Student: Which surface of the target, the ribonuclease P protein component from Candidatus Shapirobacteria, does this minibinder cover?

Target: MVLKKINRICKKNEFEEVKSKGEMKATELFSIVWLKKSGEKAFGAIISKKISKKAVDRNQIRRRLMEAVRLNMDIFPQGFRGIFLVKKNILKKSETEVEECLKKLF

Starting binder: DEELDENAQFVLDIIVEFAKEMGISREEVRKYFQARREKGGTFVYFYMPKVGVSLEMYIPDEQ

The predicted pose of the binder on its target:
Amino acid sequence: MVLKKINRICKKNEFEEVKSKGEMKATELFSIVWLKKSGEKAFGAIISKKISKKAVDRNQIRRRLMEAVRLNMDIFPQGFRGIFLVKKNILKKSETEVEECLKKLF
Amino acid sequence: DEELDENAQFVLDIIVEFAKEMGISREEVRKYFQARREKGGTFVYFYMPKVGVSLEMYIPDEQ
């Protein structure tokens, strides 16, 4: 039953209501919701205790994801403003595997 | 709500949709959501300790 709730956060139905306000994509490691405007890019990440009960782990995941974004900034469209919704699978992936996942977005 | 610019409103809406699966209302999310106008953009901060959901994001102005 707990796994069912975790999976429901990333289901398409959960993002249908957001779709009218932006675009979205789901991957194995995260879902991402974004707008395209003009100017500089912006990135955020949502990580919850369902990923890890330890704040230090959640902060490490955030730093690792944002470093991967920073190193691959040019793959994102001009004016990108997006939020990653991080999934548990990211815990089992290397930094390189996270970067490979990012490169598949666009 | 009238204080939030378009970018902050977008971020708030995403957090609210995410929080629905945890049974957390928009009103409750709003208590932890902070947006501050800064030089050249908007800073957003959200941290709900009980569920460990957090976000920090700087959103630059359009050009």

Tutor: It covers the target's strands around V33, I46 and I83 and the loops bearing K37 and K49, mainly using its first helix, third strand and tail. Every structure and outcome here is computed, not measured.

Student: The first step changes the binder's V to Q at position 51 and M to I at position 57. V51 shares a backbone hydrogen bond with target K49, and M57 lies against target A42, F43, G44 and I83. Does the binder hold on any differently?

Tutor: Yes, it loses much of its predicted hold. The pose shifts, Q51 has no steady partner, and I57 keeps only I83. Branched isoleucine may lack methionine's reach, though either substitution could be responsible.

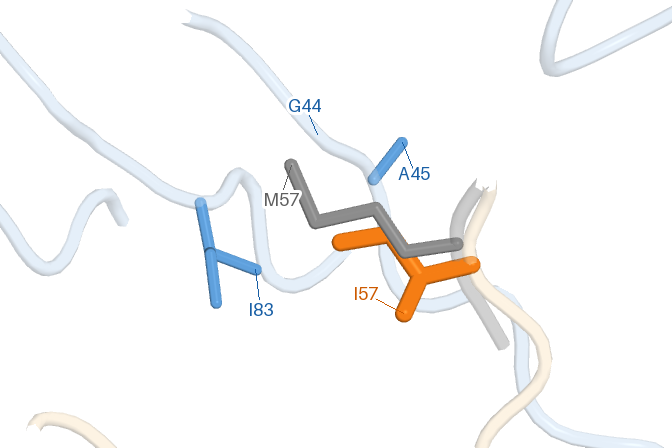
M to I at position 57 near target G44, A45 and I83, old binder overlaid on the new pose, with the old side chain gray, the new orange and target residues blue. Dashes in these pictures mark polar contacts in a single prediction; the text counts only contacts that most of the models share.

Student: Would I to K at position 15 with G to R at position 52 strengthen the grip? I15 grazes target I46, and G52 grazes target I47, S48, K49 and R58.

Tutor: No, the predicted grip is far weaker, with no reliable pose. Added positive charge near K49 and R58 may be unwelcome.

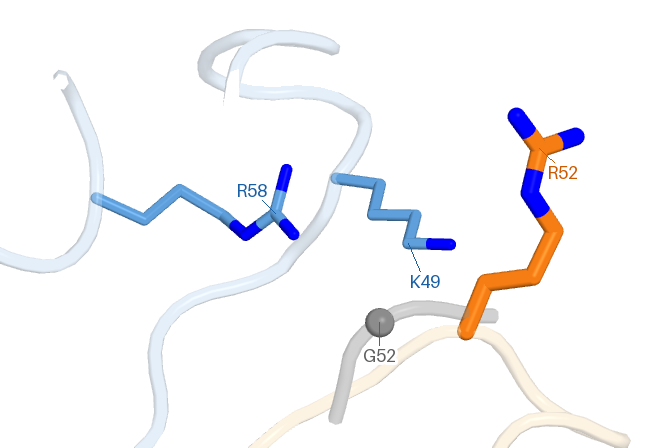
G to R at position 52, with target K49 and R58.

Student: Should K to R at position 20 with Y to L at position 47 be avoided? Neither residue steadily touches the target.

Tutor: Not necessarily; the pair is predicted to be neutral. Neither replacement finds a lasting contact, and the starting design remains the parent, the best so far.

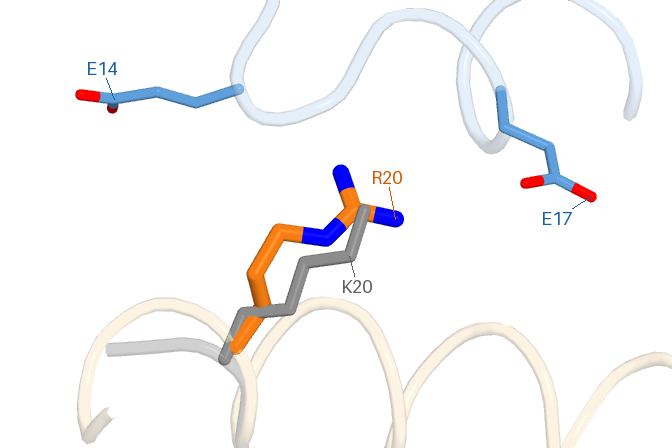
K to R at position 20, with target E14 and E17.

Student: Could V to I at position 51 with Y to V at position 58 cost some grip? V51 bonds to target K49's backbone, and Y58 brushes target A42.

Tutor: No, the modelled grip tightens, making this the new parent. Both contacts persist, and binder V53 gains target I46, although binder K50 loses its hydrogen bond to K49. Perhaps the strand seats better, but neither substitution can be credited alone.

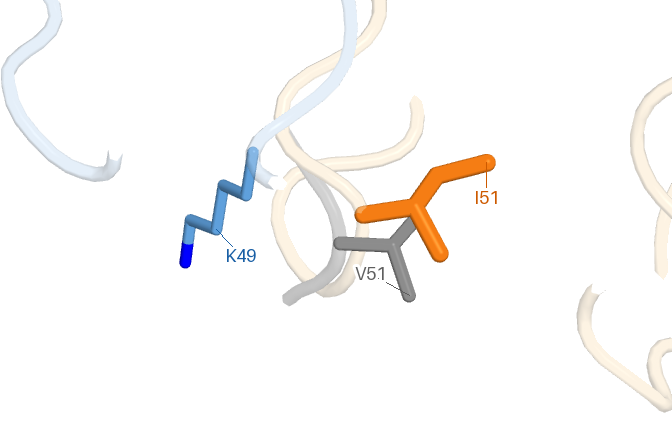
V to I at position 51, with target K49.

Student: Does D to I at position 13 with P to W at position 60 strengthen the hold? D13 has no steady contact; P60 rests against target E40 and R81, its backbone hydrogen-bonding to R81.

Tutor: No, predicted binding gets much weaker, and no convincing pose emerges. Losing proline's rigidity may unsettle the strand's end.

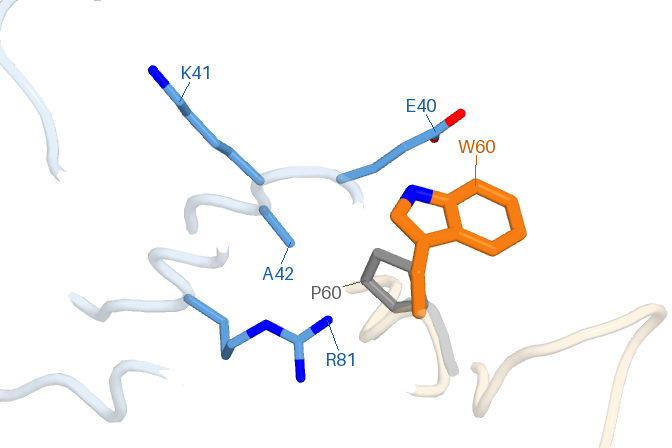
P to W at position 60, overlaid on the earlier pose, with target E40, A42 and R81.

Student: What happens with F to Y at position 10 and I to M at position 14? F10 sits on target V33, W34 and L35, and I14 on target V33 and I83.

Tutor: Predicted binding deteriorates sharply, leaving the placement uncertain. This hydrophobic patch may suit neither an added hydroxyl nor a more flexible chain.

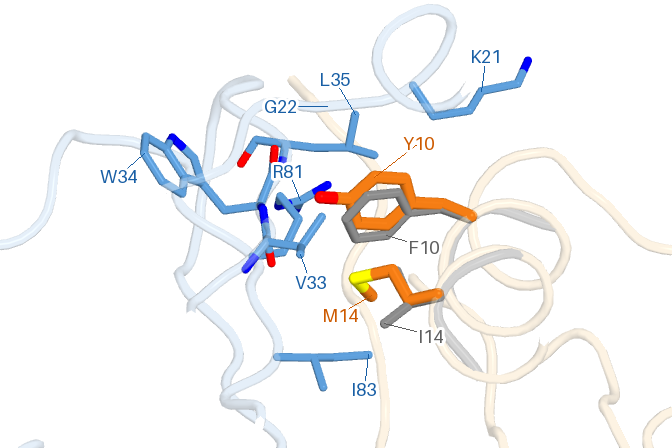
F to Y at position 10 and I to M at position 14, overlaid on the earlier pose, with target V33, L35 and I83.

Student: If we swap F to Y at position 18 and S to V at position 54, does the hold change? F18 lies against target I46 and S48; S54's backbone hydrogen-bonds to target R62.

Tutor: Yes, it is predicted to hold better, and both substitutions join the parent. Y18 keeps the packing and adds a hydrogen bond to S48, while V54 gives up R62 and skims target A45. The hydroxyl plausibly suits this polar edge, though valine's preference for strands could also help.

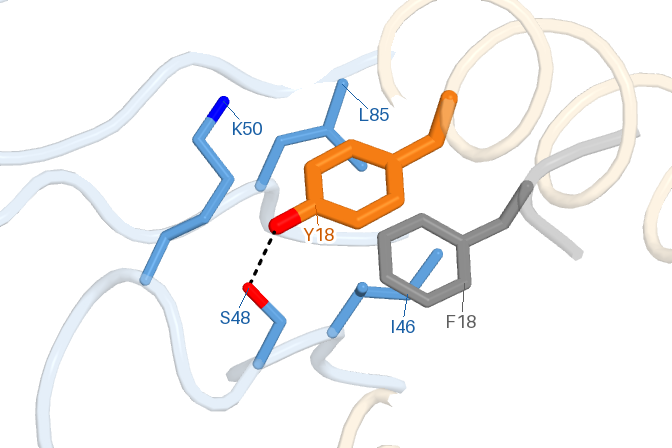
F to Y at position 18, with target I46, S48 and K50.

Student: Would E to D at position 6 with P to A at position 60 improve the grip? E6 forms a salt bridge with target K37; P60 now meets target E40, A42 and R81.

Tutor: No, the computed grip weakens greatly, without a dependable pose. Aspartate may fall short of K37, and alanine lacks proline's constraint.

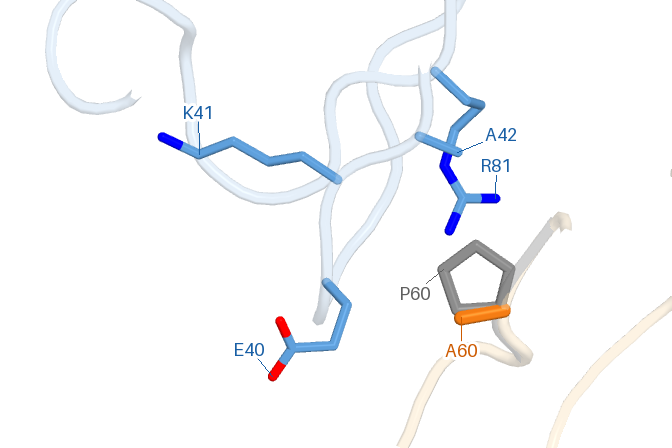
P to A at position 60, overlaid on the earlier pose, with target E40, A42 and R81.

Student: Should we avoid I to F at position 15 with Y to F at position 18? I15 grazes target I46; Y18 touches I46 and hydrogen-bonds to target S48.

Tutor: Yes, predicted binding drops steeply and the pose becomes uncertain. The hydroxyl is gone, but earlier parents dock with F18, so I suspect crowding at position 15.

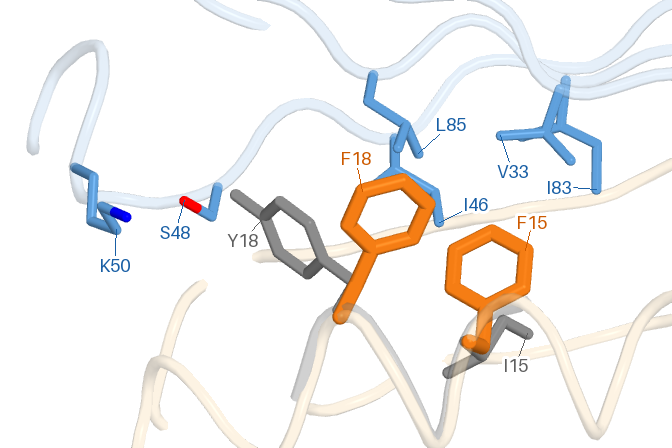
I to F at position 15 and Y to F at position 18, overlaid on the earlier pose, with target I46 and S48.

Student: Could E to D at position 6 with F to I at position 10 cost grip? E6 pairs with target K37, and F10 covers target V33, W34 and L35.

Tutor: Yes, the modelled grip loosens severely, with no settled pose. Isoleucine may not replace the ring's broad face, and the shorter acid is again suspect.

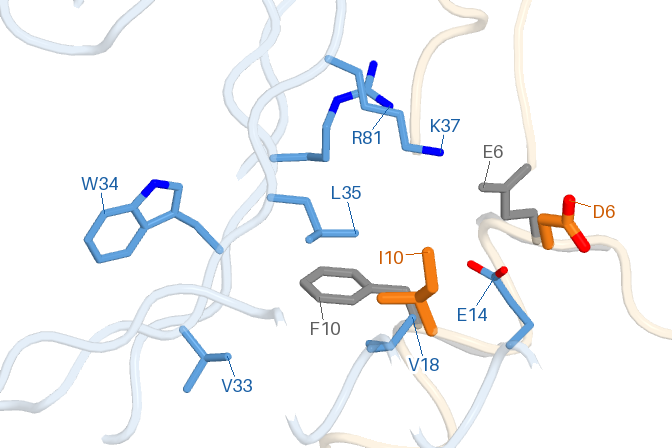
E to D at position 6 and F to I at position 10, overlaid on the earlier pose, with target V33, L35 and K37.

Student: Does E to D at position 17 with I to V at position 51 strengthen the hold? Binder E17 has no steady partner; I51 bonds to target K49's backbone.

Tutor: No, predicted binding is far weaker. V51 keeps that bond, but the pose shifts, separating binder Y18's ring from target S48 and binder V53 from target I46. Binder D17 sits near target E17, suggesting repulsion.

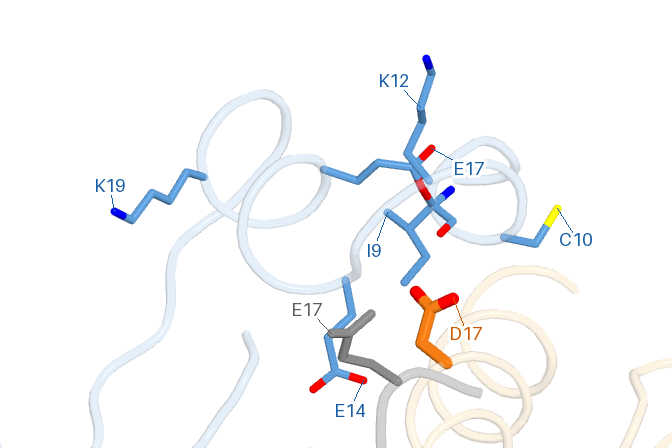
E to D at binder position 17, with target K12, E14 and E17.

Student: What about I to V at position 51 with E to D at position 62? I51 has its bond to target K49; E62 touches target K37 and hydrogen-bonds to target S38.

Tutor: Predicted binding deteriorates badly, which the contacts don't explain. Those interactions survive, D62 adds a bond to S38's backbone, and binder D61 gains one to target R81. Both steps restoring V51 fare poorly, hinting that isoleucine matters.

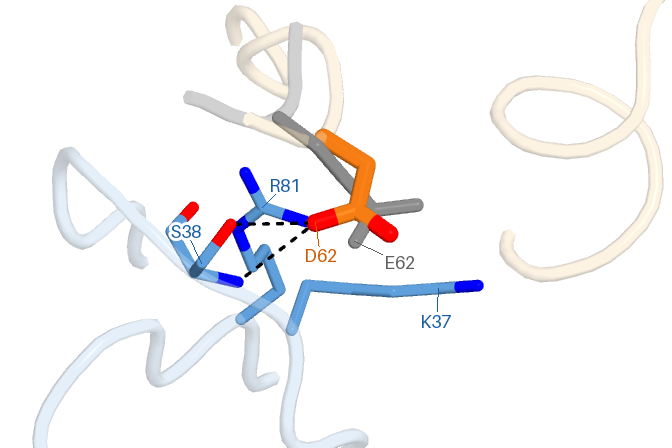
E to D at position 62, with target K37, S38 and R81.

Student: Is the hold different with I to W at position 15 and M to V at position 57? I15 brushes target I46; M57 spans target A42, F43, G44 and I83.

Tutor: Yes, the predicted hold is far poorer, lacking a credible pose. Tryptophan may crowd the helix, while valine may leave methionine's space unfilled.

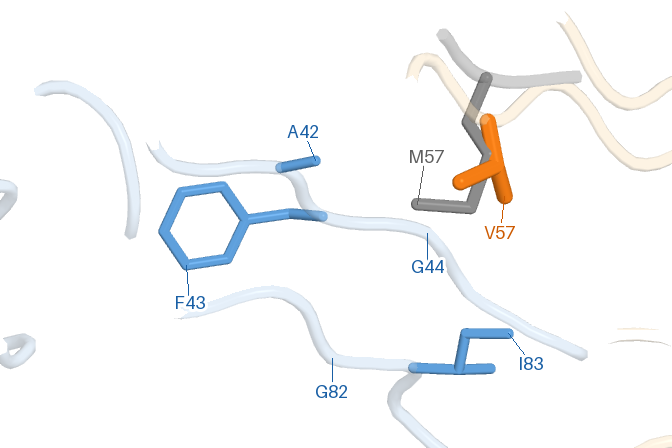
M to V at position 57, overlaid on the earlier pose, with target A42, G44 and I83.

Student: Would M to L at position 57 with P to E at position 60 strengthen the grip? M57 occupies that same patch, and P60 meets target E40, A42 and R81.

Tutor: No, the computed grip weakens drastically, and the placement is unreliable. Leucine is hydrophobic too, so shape may matter, but glutamate also removes proline's ring and could repel E40.

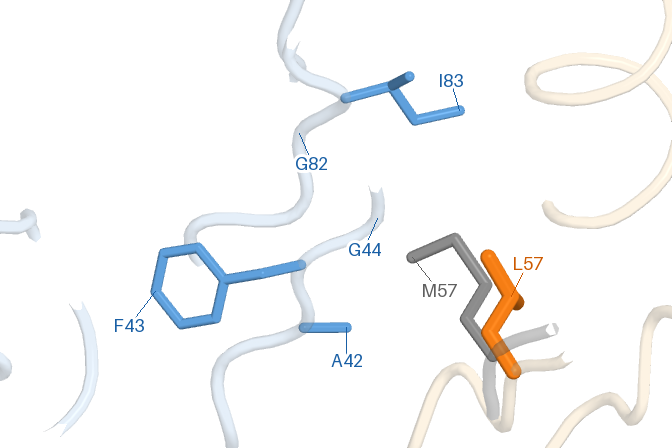
M to L at position 57, overlaid on the earlier pose, with target A42, G44 and I83.

Student: Should Q to V at position 9 with F to Y at position 10 be avoided? Q9 makes no lasting contact; F10 covers target V33, W34 and L35.

Tutor: Yes, predicted binding falls a long way, with no trustworthy pose. Burying a hydroxyl may be costly, though valine also suits helices poorly.

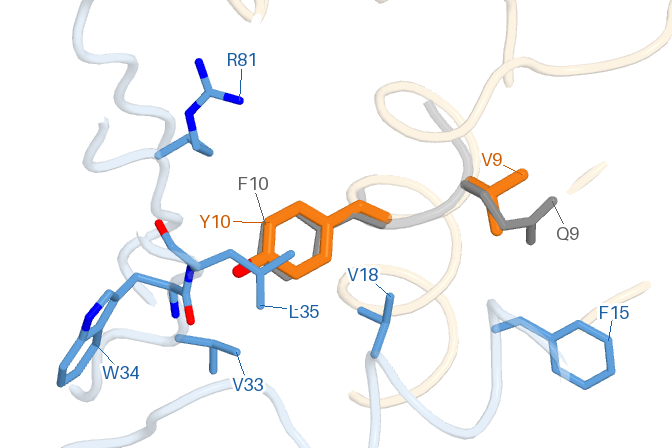
Q to V at position 9 and F to Y at position 10, overlaid on the earlier pose, with target V18, V33 and L35.

Student: Could D to A at position 13 with M to Y at position 57 cost grip? D13 now grazes target V18, and M57 lies across target G44 and its neighbours.

Tutor: Yes, the modelled grip loosens greatly, and no clear pose forms. A rigid ring may not fit where methionine bends.

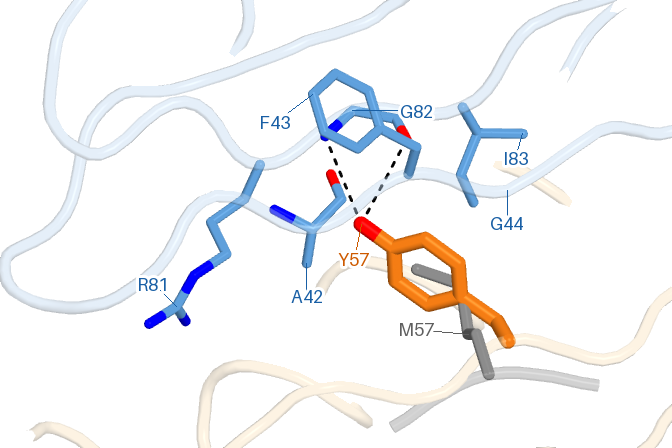
M to Y at position 57, with target A42, G44 and I83.

Student: Does F to Y at position 10 with M to R at position 57 strengthen the hold? F10 rests on target V33, W34 and L35, and M57 on target A42, F43, G44 and I83.

Tutor: No, predicted binding is much weaker, without a firm pose. Both put polar groups on largely nonpolar surfaces, probably a poor match.

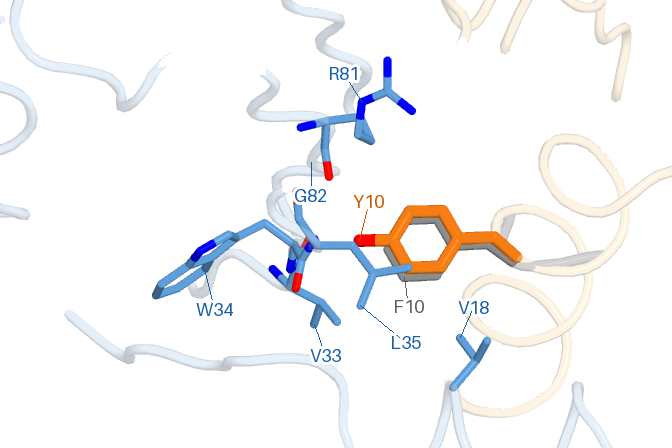
F to Y at position 10, overlaid on the earlier pose, with target V33, W34 and L35.

Student: What happens with K to I at position 20 and Q to T at position 63? K20 has no steady contact; Q63 touches target G39, and its backbone hydrogen-bonds to target S38.

Tutor: Predicted binding deteriorates heavily, leaving the pose in doubt. Threonine could keep a backbone bond, so the contacts offer little explanation.

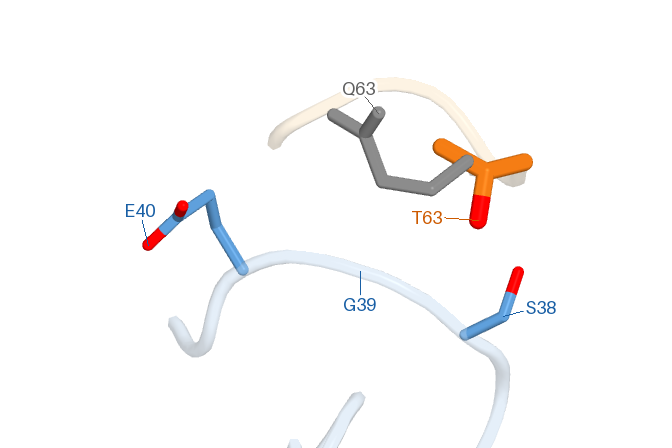
Q to T at position 63, overlaid on the earlier pose, with target S38, G39 and E40.

Student: Which design comes out best?

Tutor: The one carrying Y18, I51, V54 and V58, predicted to bind far better than the start, with a confidently modelled interface: DEELDENAQFVLDIIVEYAKEMGISREEVRKYFQARREKGGTFVYFYMPKIGVVLEMVIPDEQ

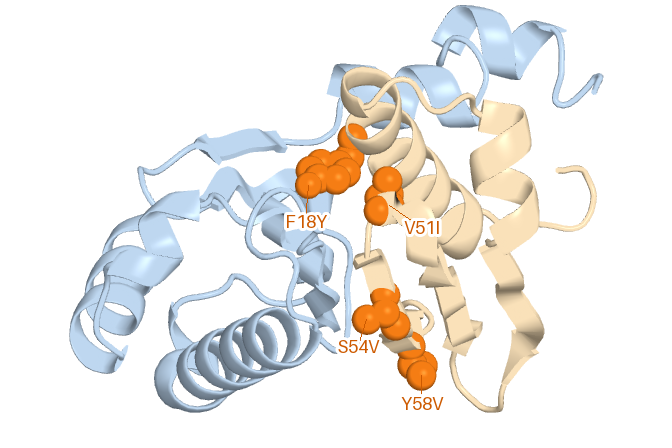
The final complex, target pale blue and binder pale orange, with side chains that differ from the start as orange spheres.

Student: So what does this target want from a binder?

Tutor: The predictions favor a hydrophobic centre: binder F10, V11 and I14 over the target's V33, L35 and I83 patch, V53 and L55 on target I46, and slender, flexible M57 across target G44. At the edges, they favor the binder's long acid E6 for target K37, Y18's ring and hydroxyl for target S48, I51 beside target K49, and rigid P60 by target R81.

They disfavor replacing binder F10, M57 or P60, shortening E6 or I51, putting large or charged residues at position 15, and arginine at position 52. Every substitution comes paired with another, so these preferences remain inferences.